# Nanobody mutants against a DUF6876 domain-containing protein

The target is a DUF6876 domain-containing protein from Cyanobacteriota.

Target sequence: MTESDLYQFTGTSQWYPHPLGLLYTDGVLYLAERGGAFWLLDAIASWQFDPRIRFDPMLQRIQFWKLTVNSDRSAVLICERDLDDVVVTQEIPFTDFPLGSVTIYCQSGVLLLPSEH

Starting nanobody, numbered sequentially along the chain: DVQLVESGGGLVQAGGSLRLSCAASGFTVGNAFMYWGRQAPGKGREWVSFIQAGTRYIAYASSVKGRFTISRDNAKNTLYLQMNNLKPEDTALYYCAKPDGPGNPDDNDSWGQGTQVTVSS

Here is the predicted structure of the unmutated complex.
Amino acid sequence: MTESDLYQFTGTSQWYPHPLGLLYTDGVLYLAERGGAFWLLDAIASWQFDPRIRFDPMLQRIQFWKLTVNSDRSAVLICERDLDDVVVTQEIPFTDFPLGSVTIYCQSGVLLLPSEH
Amino acid sequence: DVQLVESGGGLVQAGGSLRLSCAASGFTVGNAFMYWGRQAPGKGREWVSFIQAGTRYIAYASSVKGRFTISRDNAKNTLYLQMNNLKPEDTALYYCAKPDGPGNPDDNDSWGQGTQVTVSS
Repeated sequence: MTESDLYQFTGTSQWYPHPLGLLYTDGVLYLAERGGAFWLLDAIASWQFDPRIRFDPMLQRIQFWKLTVNSDRSAVLICERDLDDVVVTQEIPFTDFPLGSVTIYCQSGVLLLPSEH
Repeated sequence: DVQLVESGGGLVQAGGSLRLSCAASGFTVGNAFMYWGRQAPGKGREWVSFIQAGTRYIAYASSVKGRFTISRDNAKNTLYLQMNNLKPEDTALYYCAKPDGPGNPDDNDSWGQGTQVTVSS
């Protein structure tokens, strides 16, 4: 799986349910299956219950989730309200996620790729 | 039905301590996302402390961090808030809550009726 594989997703044919009450798109399903990244969906879904996110009106409309994978295979997952406005940070001790970084939007309870926005 | 019953509020002098309890029924506390909120007279509700289901992740509002501690006892199905070094601005109705979904708290949460905490100067 490469970054260019993700860019082919410009919309979605259906929405898939996450057990914690989010939906996600064809592009996010592809990312989760081919990137071995259902754990990333699980992490983002769990963060939706954090009051720093739930009580913020901007984050209830749209959230910018960014995963950055370090050379030592550790990673950092952040949620931004706006450019460089980090609300929460999760350190990940190890991942085999195949890309150096990825961005997922959460828009009104739907996880989607930026290209699907 | 989900029910939440708070207790342990009262009148306390500034610098004092209280422990609030939230007895839960209709669900298992250890399997739920839960939080304490508060509402001062004439003000909106604000969150105070949060505990995540299935993990030990805990968060506090900046105004109470270092003074308040959230915990739970799964055997008693009870959520707690230990409040230390209380200040007059902590005066509020304190309630426990259970999010029933990820969306807006007004639309998606189960709440108790609350317990009054009054901090005198």

All structures and outcomes are computed rather than measured, with each effect judged by comparing predicted interfaces.

## A59W/P102Y

The double mutant A59W/P102Y is strongly disfavored by the calculation relative to the starting design, which remains the reference. Binder A59 in CDR2 only grazes target D50 and R52, while P102 in CDR3 nestles against target G21, L22, Q48 and F49. The mutant cannot be placed reliably on the target. One or both aromatic rings may be too bulky, but their effects cannot be separated.

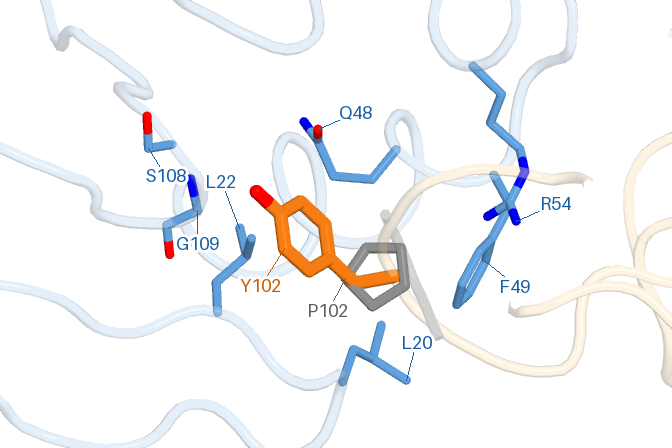
P102Y beside target L20, L22, Q48, F49 and R54, with the old side chain in gray, the new one in orange and target residues in blue. Throughout, dashed lines are the polar contacts of just the one model drawn; a bond that most other predictions lack is treated as absent in the text.

## F50M

F50M is predicted to weaken binding greatly and is not kept. In the reference, this CDR2 phenylalanine lies against target F49, D50 and P51, whereas methionine yields no dependable binding mode. Both side chains are hydrophobic, which suggests that the site depends on the flat, rigid shape of the ring.

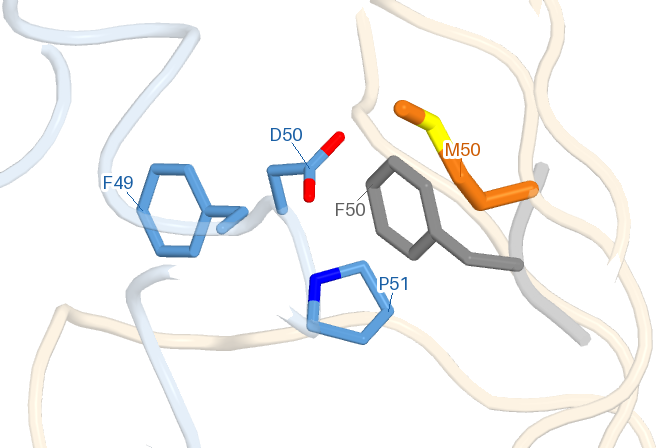
F50M with target F49, D50 and P51.

## I58T

The calculation favors I58T, and this mutant becomes the reference. Neither isoleucine nor the smaller, more polar threonine makes lasting contact with the target from this CDR2 position, so the contacts do not explain the gain.

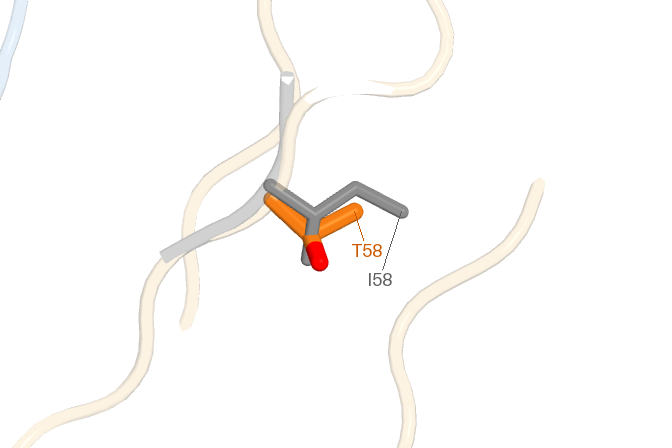
I58T, with no target residue near enough to be drawn.

## Y57V/P105W

Y57V/P105W leaves predicted binding about the same and is not adopted. Binder Y57 in CDR2 rests on target W47 and hydrogen-bonds to target R52, and valine does neither. In CDR3, P105 lies against target R54 and F55, whereas tryptophan meets target S108. Binder N104 takes over the packing against target R54 and F55 and adds a backbone hydrogen bond to target Q60, so gains may offset losses.

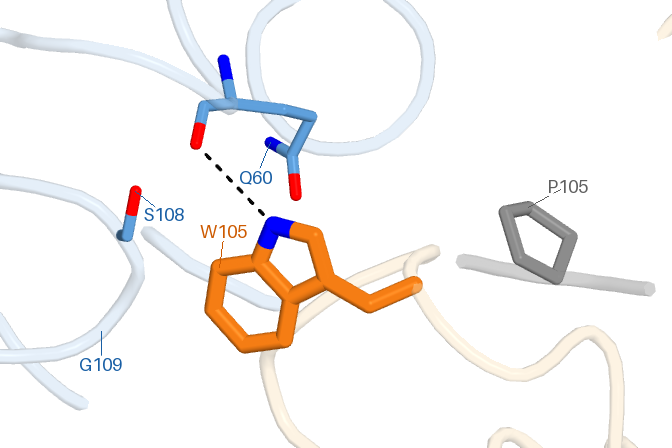
P105W with target Q60, S108 and G109, the old binder superimposed on the new pose.

## P105D

P105D is predicted to strengthen binding and joins I58T in the reference. The aspartate only brushes target R54, giving up the proline's packing against target R54 and F55. Binder Y35 also leaves target F55. In exchange, binder N104 settles against target Q60 with a backbone hydrogen bond, and binder D106 reaches target F55. N104 gains that bond in Y57V/P105W too, so removing the proline may free this part of CDR3 to rearrange.

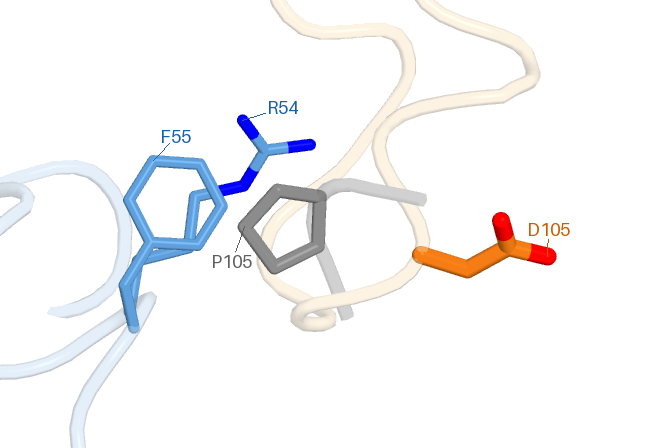
P105D with target R54 and F55.

## F33P

F33P is neutral in the calculation, and the reference is unchanged. The CDR1 phenylalanine spans target L20, S46 and F49, of which proline retains only F49, and binder P102 loses target L22. A new hydrogen bond from binder Q52 to the backbone of target S46 may compensate for the reduced packing.

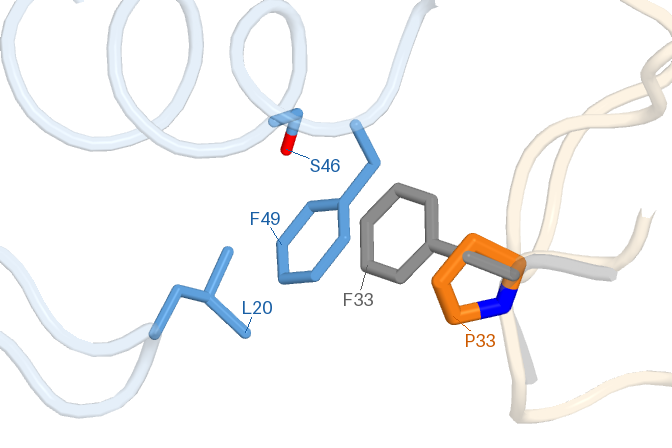
F33P with target L20, S46 and F49.

## P102G

P102G is disfavored by the calculation, so the proline stays. Its ring fits against target G21, L22, Q48 and F49, while glycine makes only glancing contact with target Q48, F49, R54 and Q60. The backbone hydrogen bond between binder N104 and target Q60 also disappears. Glycine probably costs CDR3 both nonpolar surface and rigidity.

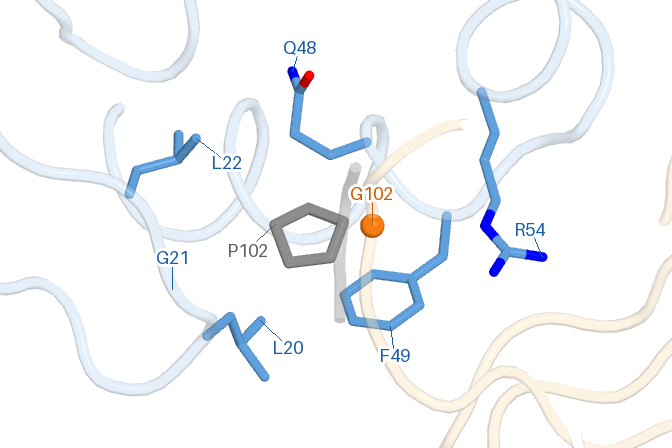
P102G with target L20, G21, L22, Q48, F49 and R54.

## P99Y/D106Q

A large loss of binding is predicted for P99Y/D106Q, and neither mutation is retained. In the reference CDR3, P99 sits against target F49 and R54, and D106 against target F55. The mutant has no trustworthy position on the target, so its new contacts cannot be read. Tyrosine may overfill the space occupied by proline, although removing the charge at binder position 106 could also contribute.

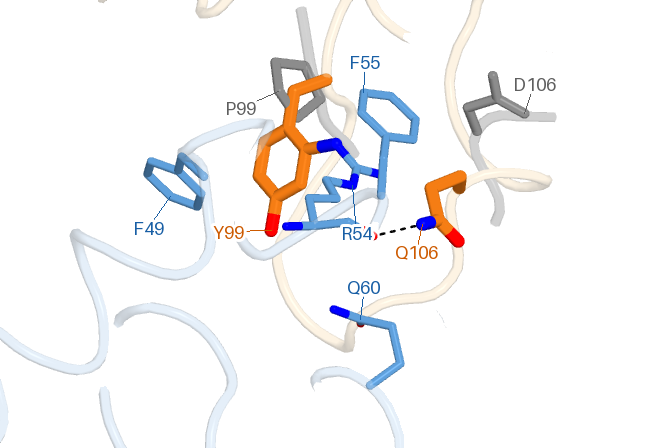
P99Y/D106Q with target F49, R54, F55 and Q60.

## R56G

Predicted binding is essentially unchanged by R56G, which is not carried forward. Neither residue at this CDR2 position engages the target consistently, which may explain the tolerance. Elsewhere, binder Y57 loses its hydrogen bond to target D50 and binder P102 loses target L22, apparently at little cost.

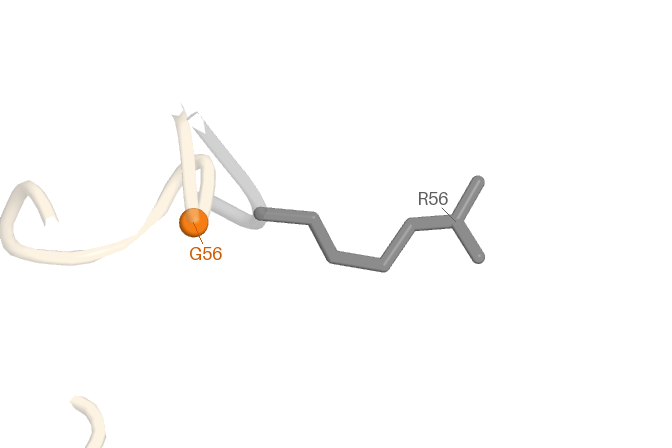
R56G, with no target residue within drawing distance.

## D109Y

The calculation heavily disfavors D109Y, and the reference keeps its aspartate. This CDR3 residue forms a salt bridge with target R54, which the uncharged tyrosine replaces with a hydrogen bond. Binder P99 also loses target R54, and binder P102 loses target L22 and Q48. Binder Y35 gains packing against target P51 and F55 and a hydrogen bond to the backbone of target F49, but these do not make up the difference. The charge pair probably both attracts the arginine and helps hold CDR3 in place around it.

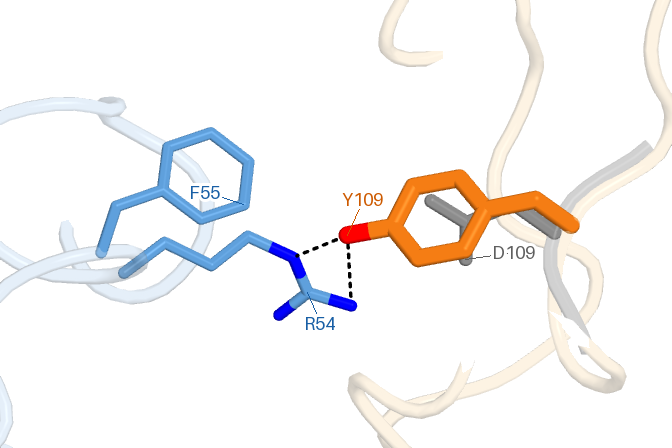
D109Y with target R54 and F55.

## F50M/G103S

F50M/G103S is predicted to weaken binding sharply and is set aside. Methionine still touches target D50 and P51 but lacks the phenylalanine's contact with target F49. In CDR3, serine preserves the backbone hydrogen bond that G103 makes to target R54. Binder F33 loses target L20, binder P99 loses target R54, and binder Y57 no longer hydrogen-bonds to target D50. Because F50M alone is strongly disfavored in the starting design, it may suffice to explain this result, and the effect of G103S remains unknown.

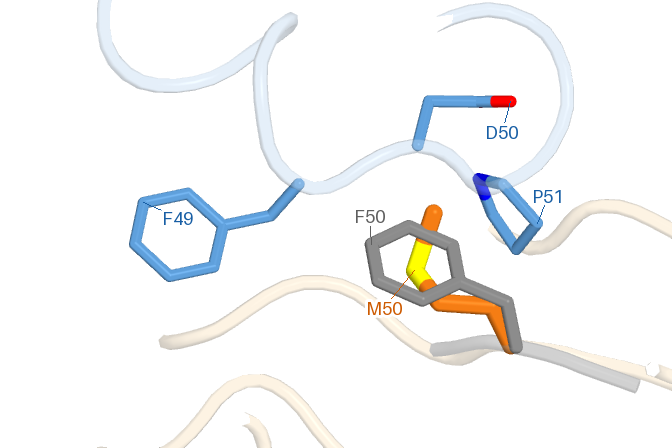
F50M from the double mutant, with target F49, D50 and P51.

## F50V

F50V is strongly disfavored by the calculation, leaving the reference as it is. Where phenylalanine covers target F49, D50 and P51, valine gives no reliable model of the complex. Its short, branched side chain probably cannot span this patch. Together with the methionine mutants, it suggests that hydrophobicity alone is insufficient here.

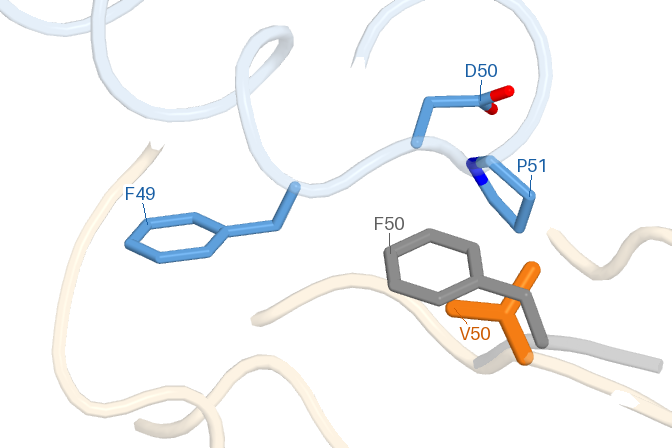
F50V with target F49, D50 and P51.

## F33P/Y57S

F33P/Y57S is favored by the calculation, and both mutations enter the reference alongside I58T and P105D. Proline again keeps target F49 while giving up target L20 and S46. Serine makes no persistent contact, forfeiting the tyrosine's packing against target W47 and its hydrogen bonds to target D50 and R52. In return, binder Q52 hydrogen-bonds to the backbone of target S46, and binder A59 comes to rest on target R52.

Since F33P alone is neutral against the same reference, the gain appears to require Y57S, either by itself or in combination with the proline. Removing two large rings may let neighboring CDR2 residues sit closer to the target.

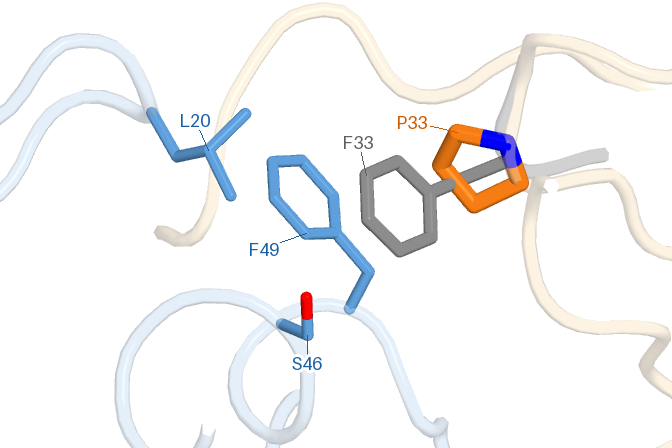
F33P from the double mutant, with target L20, S46 and F49.

## P99N

Binding is predicted to be much weaker with P99N, which is not kept. Asparagine retains the proline's packing against target F49 and R54, and adds hydrogen bonds to target R54 and the backbone of target F49. Binder Q52 also gains a hydrogen bond to target S46. However, binder A59 leaves target R52, binder P102 leaves target G21, and binder N104 loses its backbone hydrogen bond to target Q60. These scattered losses suggest that the proline sets a loop shape that matters more than extra local hydrogen bonds.

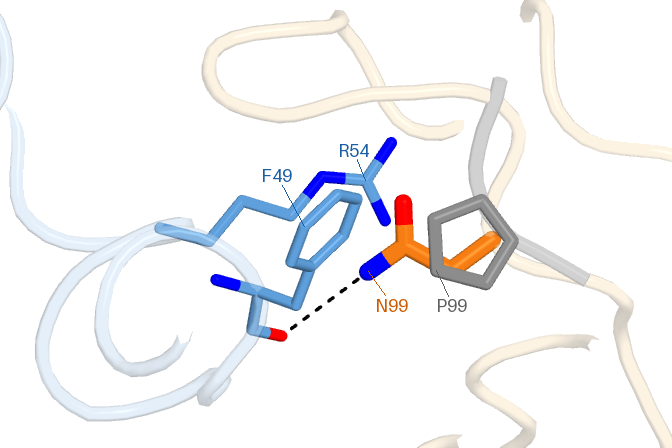
P99N with target F49 and R54.

## Q52W

The calculation disfavors Q52W by a wide margin, so glutamine remains at this CDR2 position. Tryptophan lies against target S46 and W47 and hydrogen-bonds to target D50, but the glutamine's bond to the backbone of target S46 is gone. The contacts alone do not account for so large an effect. The bulky ring may crowd a site better suited to a slender polar side chain.

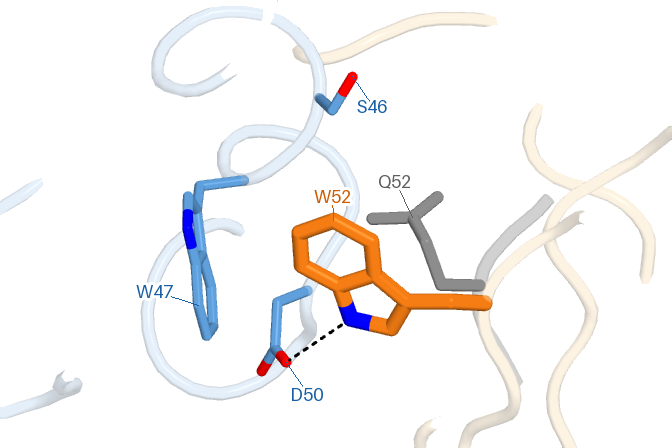
Q52W with target S46, W47 and D50.

## G54F/P99L

G54F/P99L is predicted to weaken binding severely and is discarded. Binder G54 in CDR2 has no regular contact with the target, whereas binder P99 touches target F49 and R54. The placement of the mutant is too uncertain to assign contacts. Leucine is nonpolar but lacks the backbone constraint of proline, and replacing glycine could separately strain CDR2, so either mutation may be responsible.

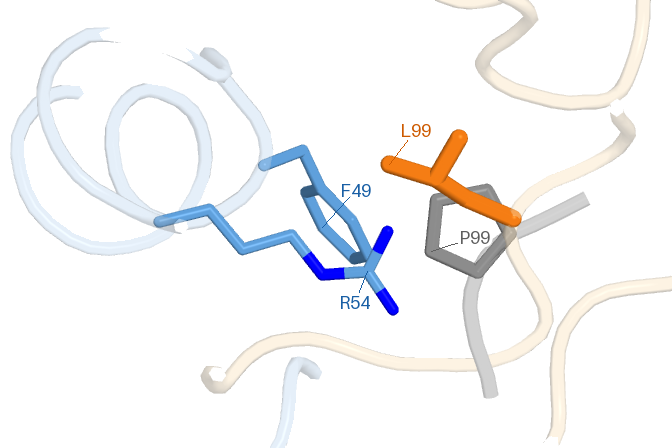
P99L with target F49 and R54.

## F50D/D105T

F50D/D105T falls far below the reference in the calculation and is not adopted. Binder F50 covers target F49, D50 and P51, while binder D105 only skims target R54. No convincing complex emerges for the mutant. Aspartate at binder position 50 removes the ring and would put a negative charge near target D50. That is a plausible cause given the other mutants at this position, though D105T is not examined alone.

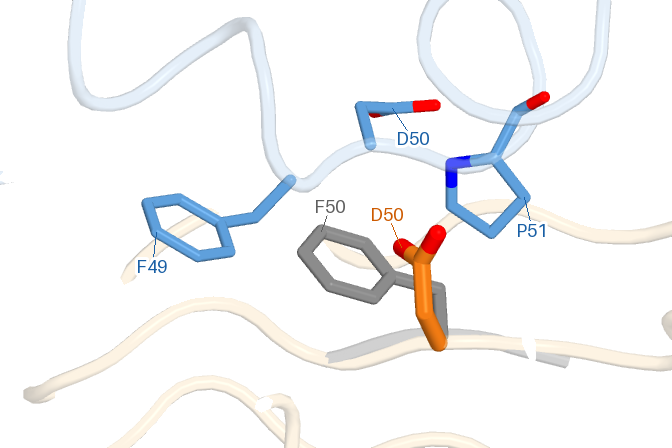
F50D with target F49, D50 and P51, the mutant superimposed on the earlier design's pose.

## P102Q/N104Q

Weaker binding is predicted for P102Q/N104Q, and the reference stands. Binder Q102 keeps target Q48 and F49, trades target G21 for L22, and hydrogen-bonds to the backbone of target L20. Binder Q104 retains the asparagine's packing against target F55 and Q60 and extends to target P57, but loses the backbone hydrogen bond to Q60. As with P102G, a looser CDR3 may be the cost, although the two mutations cannot be weighed separately.

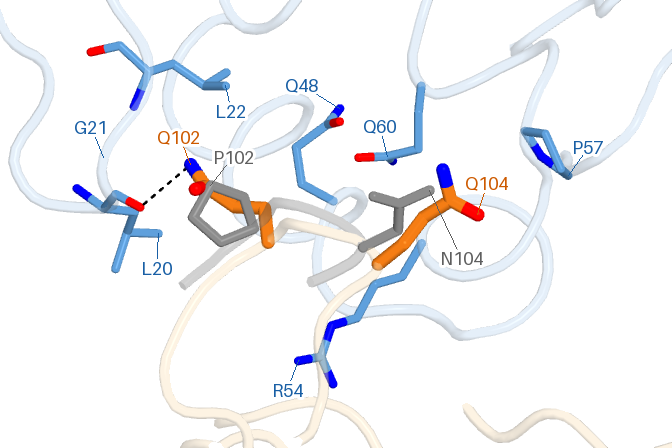
P102Q/N104Q with target L20, G21, L22, Q48, R54, P57 and Q60.

## Q52Y/P99M

Q52Y/P99M is heavily disfavored by the calculation and is not carried forward. It replaces both the glutamine that bonds to the backbone of target S46 and the proline that rests on target F49 and R54, and the mutant finds no well-defined binding mode. Single mutations at each of these positions are also strongly disfavored, so both changes may contribute.

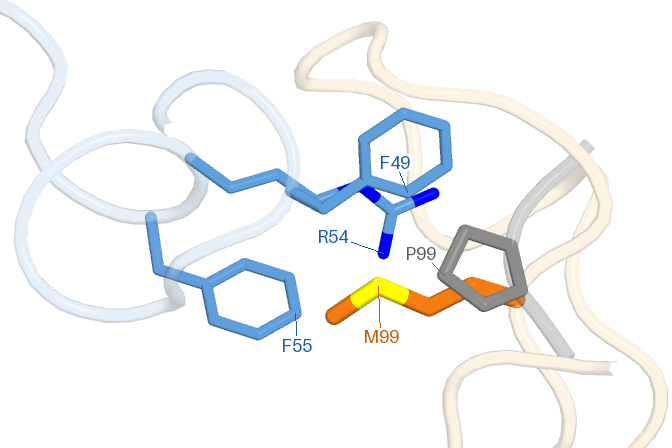
P99M with target F49, R54 and F55.

## F33P/Y57S/I58T/P105D

The best design overall carries F33P/Y57S/I58T/P105D. The calculation favors it greatly over the starting design, and its interface is predicted with moderate confidence.

Final sequence: DVQLVESGGGLVQAGGSLRLSCAASGFTVGNAPMYWGRQAPGKGREWVSFIQAGTRSTAYASSVKGRFTISRDNAKNTLYLQMNNLKPEDTALYYCAKPDGPGNDDDNDSWGQGTQVTVSS

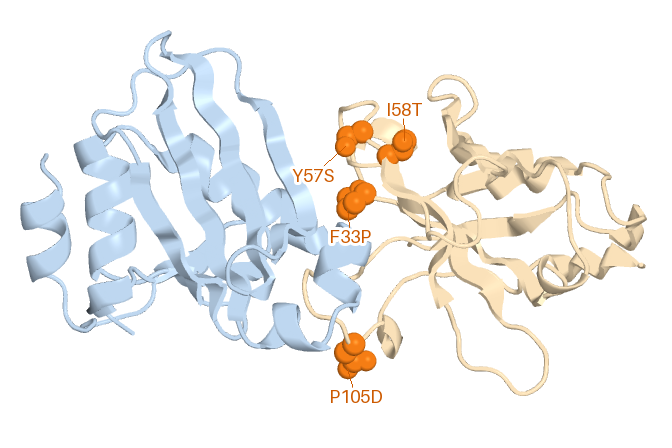
The whole final complex, with the target in pale blue, the binder in pale orange and the side chains of F33P/Y57S/I58T/P105D as orange spheres.

The predictions favor a binder that covers the largely helical target surface from S46 to F55, centered on F49 and R54. Binder F50 lies across target F49, D50 and P51 and appears to need its aromatic ring, since every mutant with methionine, valine or aspartate there is strongly disfavored. Binder Y35 meets target F55, and binder framework residue W47 meets target P51, R52 and F55, though neither is probed by mutation.

In CDR3, the predictions favor an acidic residue at 109 to pair with target R54, which also receives backbone hydrogen bonds from binder G101 and G103. Proline is preferred at binder positions 99 and 102, both against target F49. At 105, aspartate is preferred to proline, possibly because it lets binder N104 and D106 reach target Q60 and F55.

Elsewhere on the binder, the predictions favor glutamine at 52 bonded to the backbone of target S46, threonine at 58, and the compact pairing of proline at 33 with serine at 57. They argue against placing a bulky aromatic residue at 52, replacing P99 or P102, removing the charge of D109, or giving up the ring of F50, even where the substitute offers new contacts.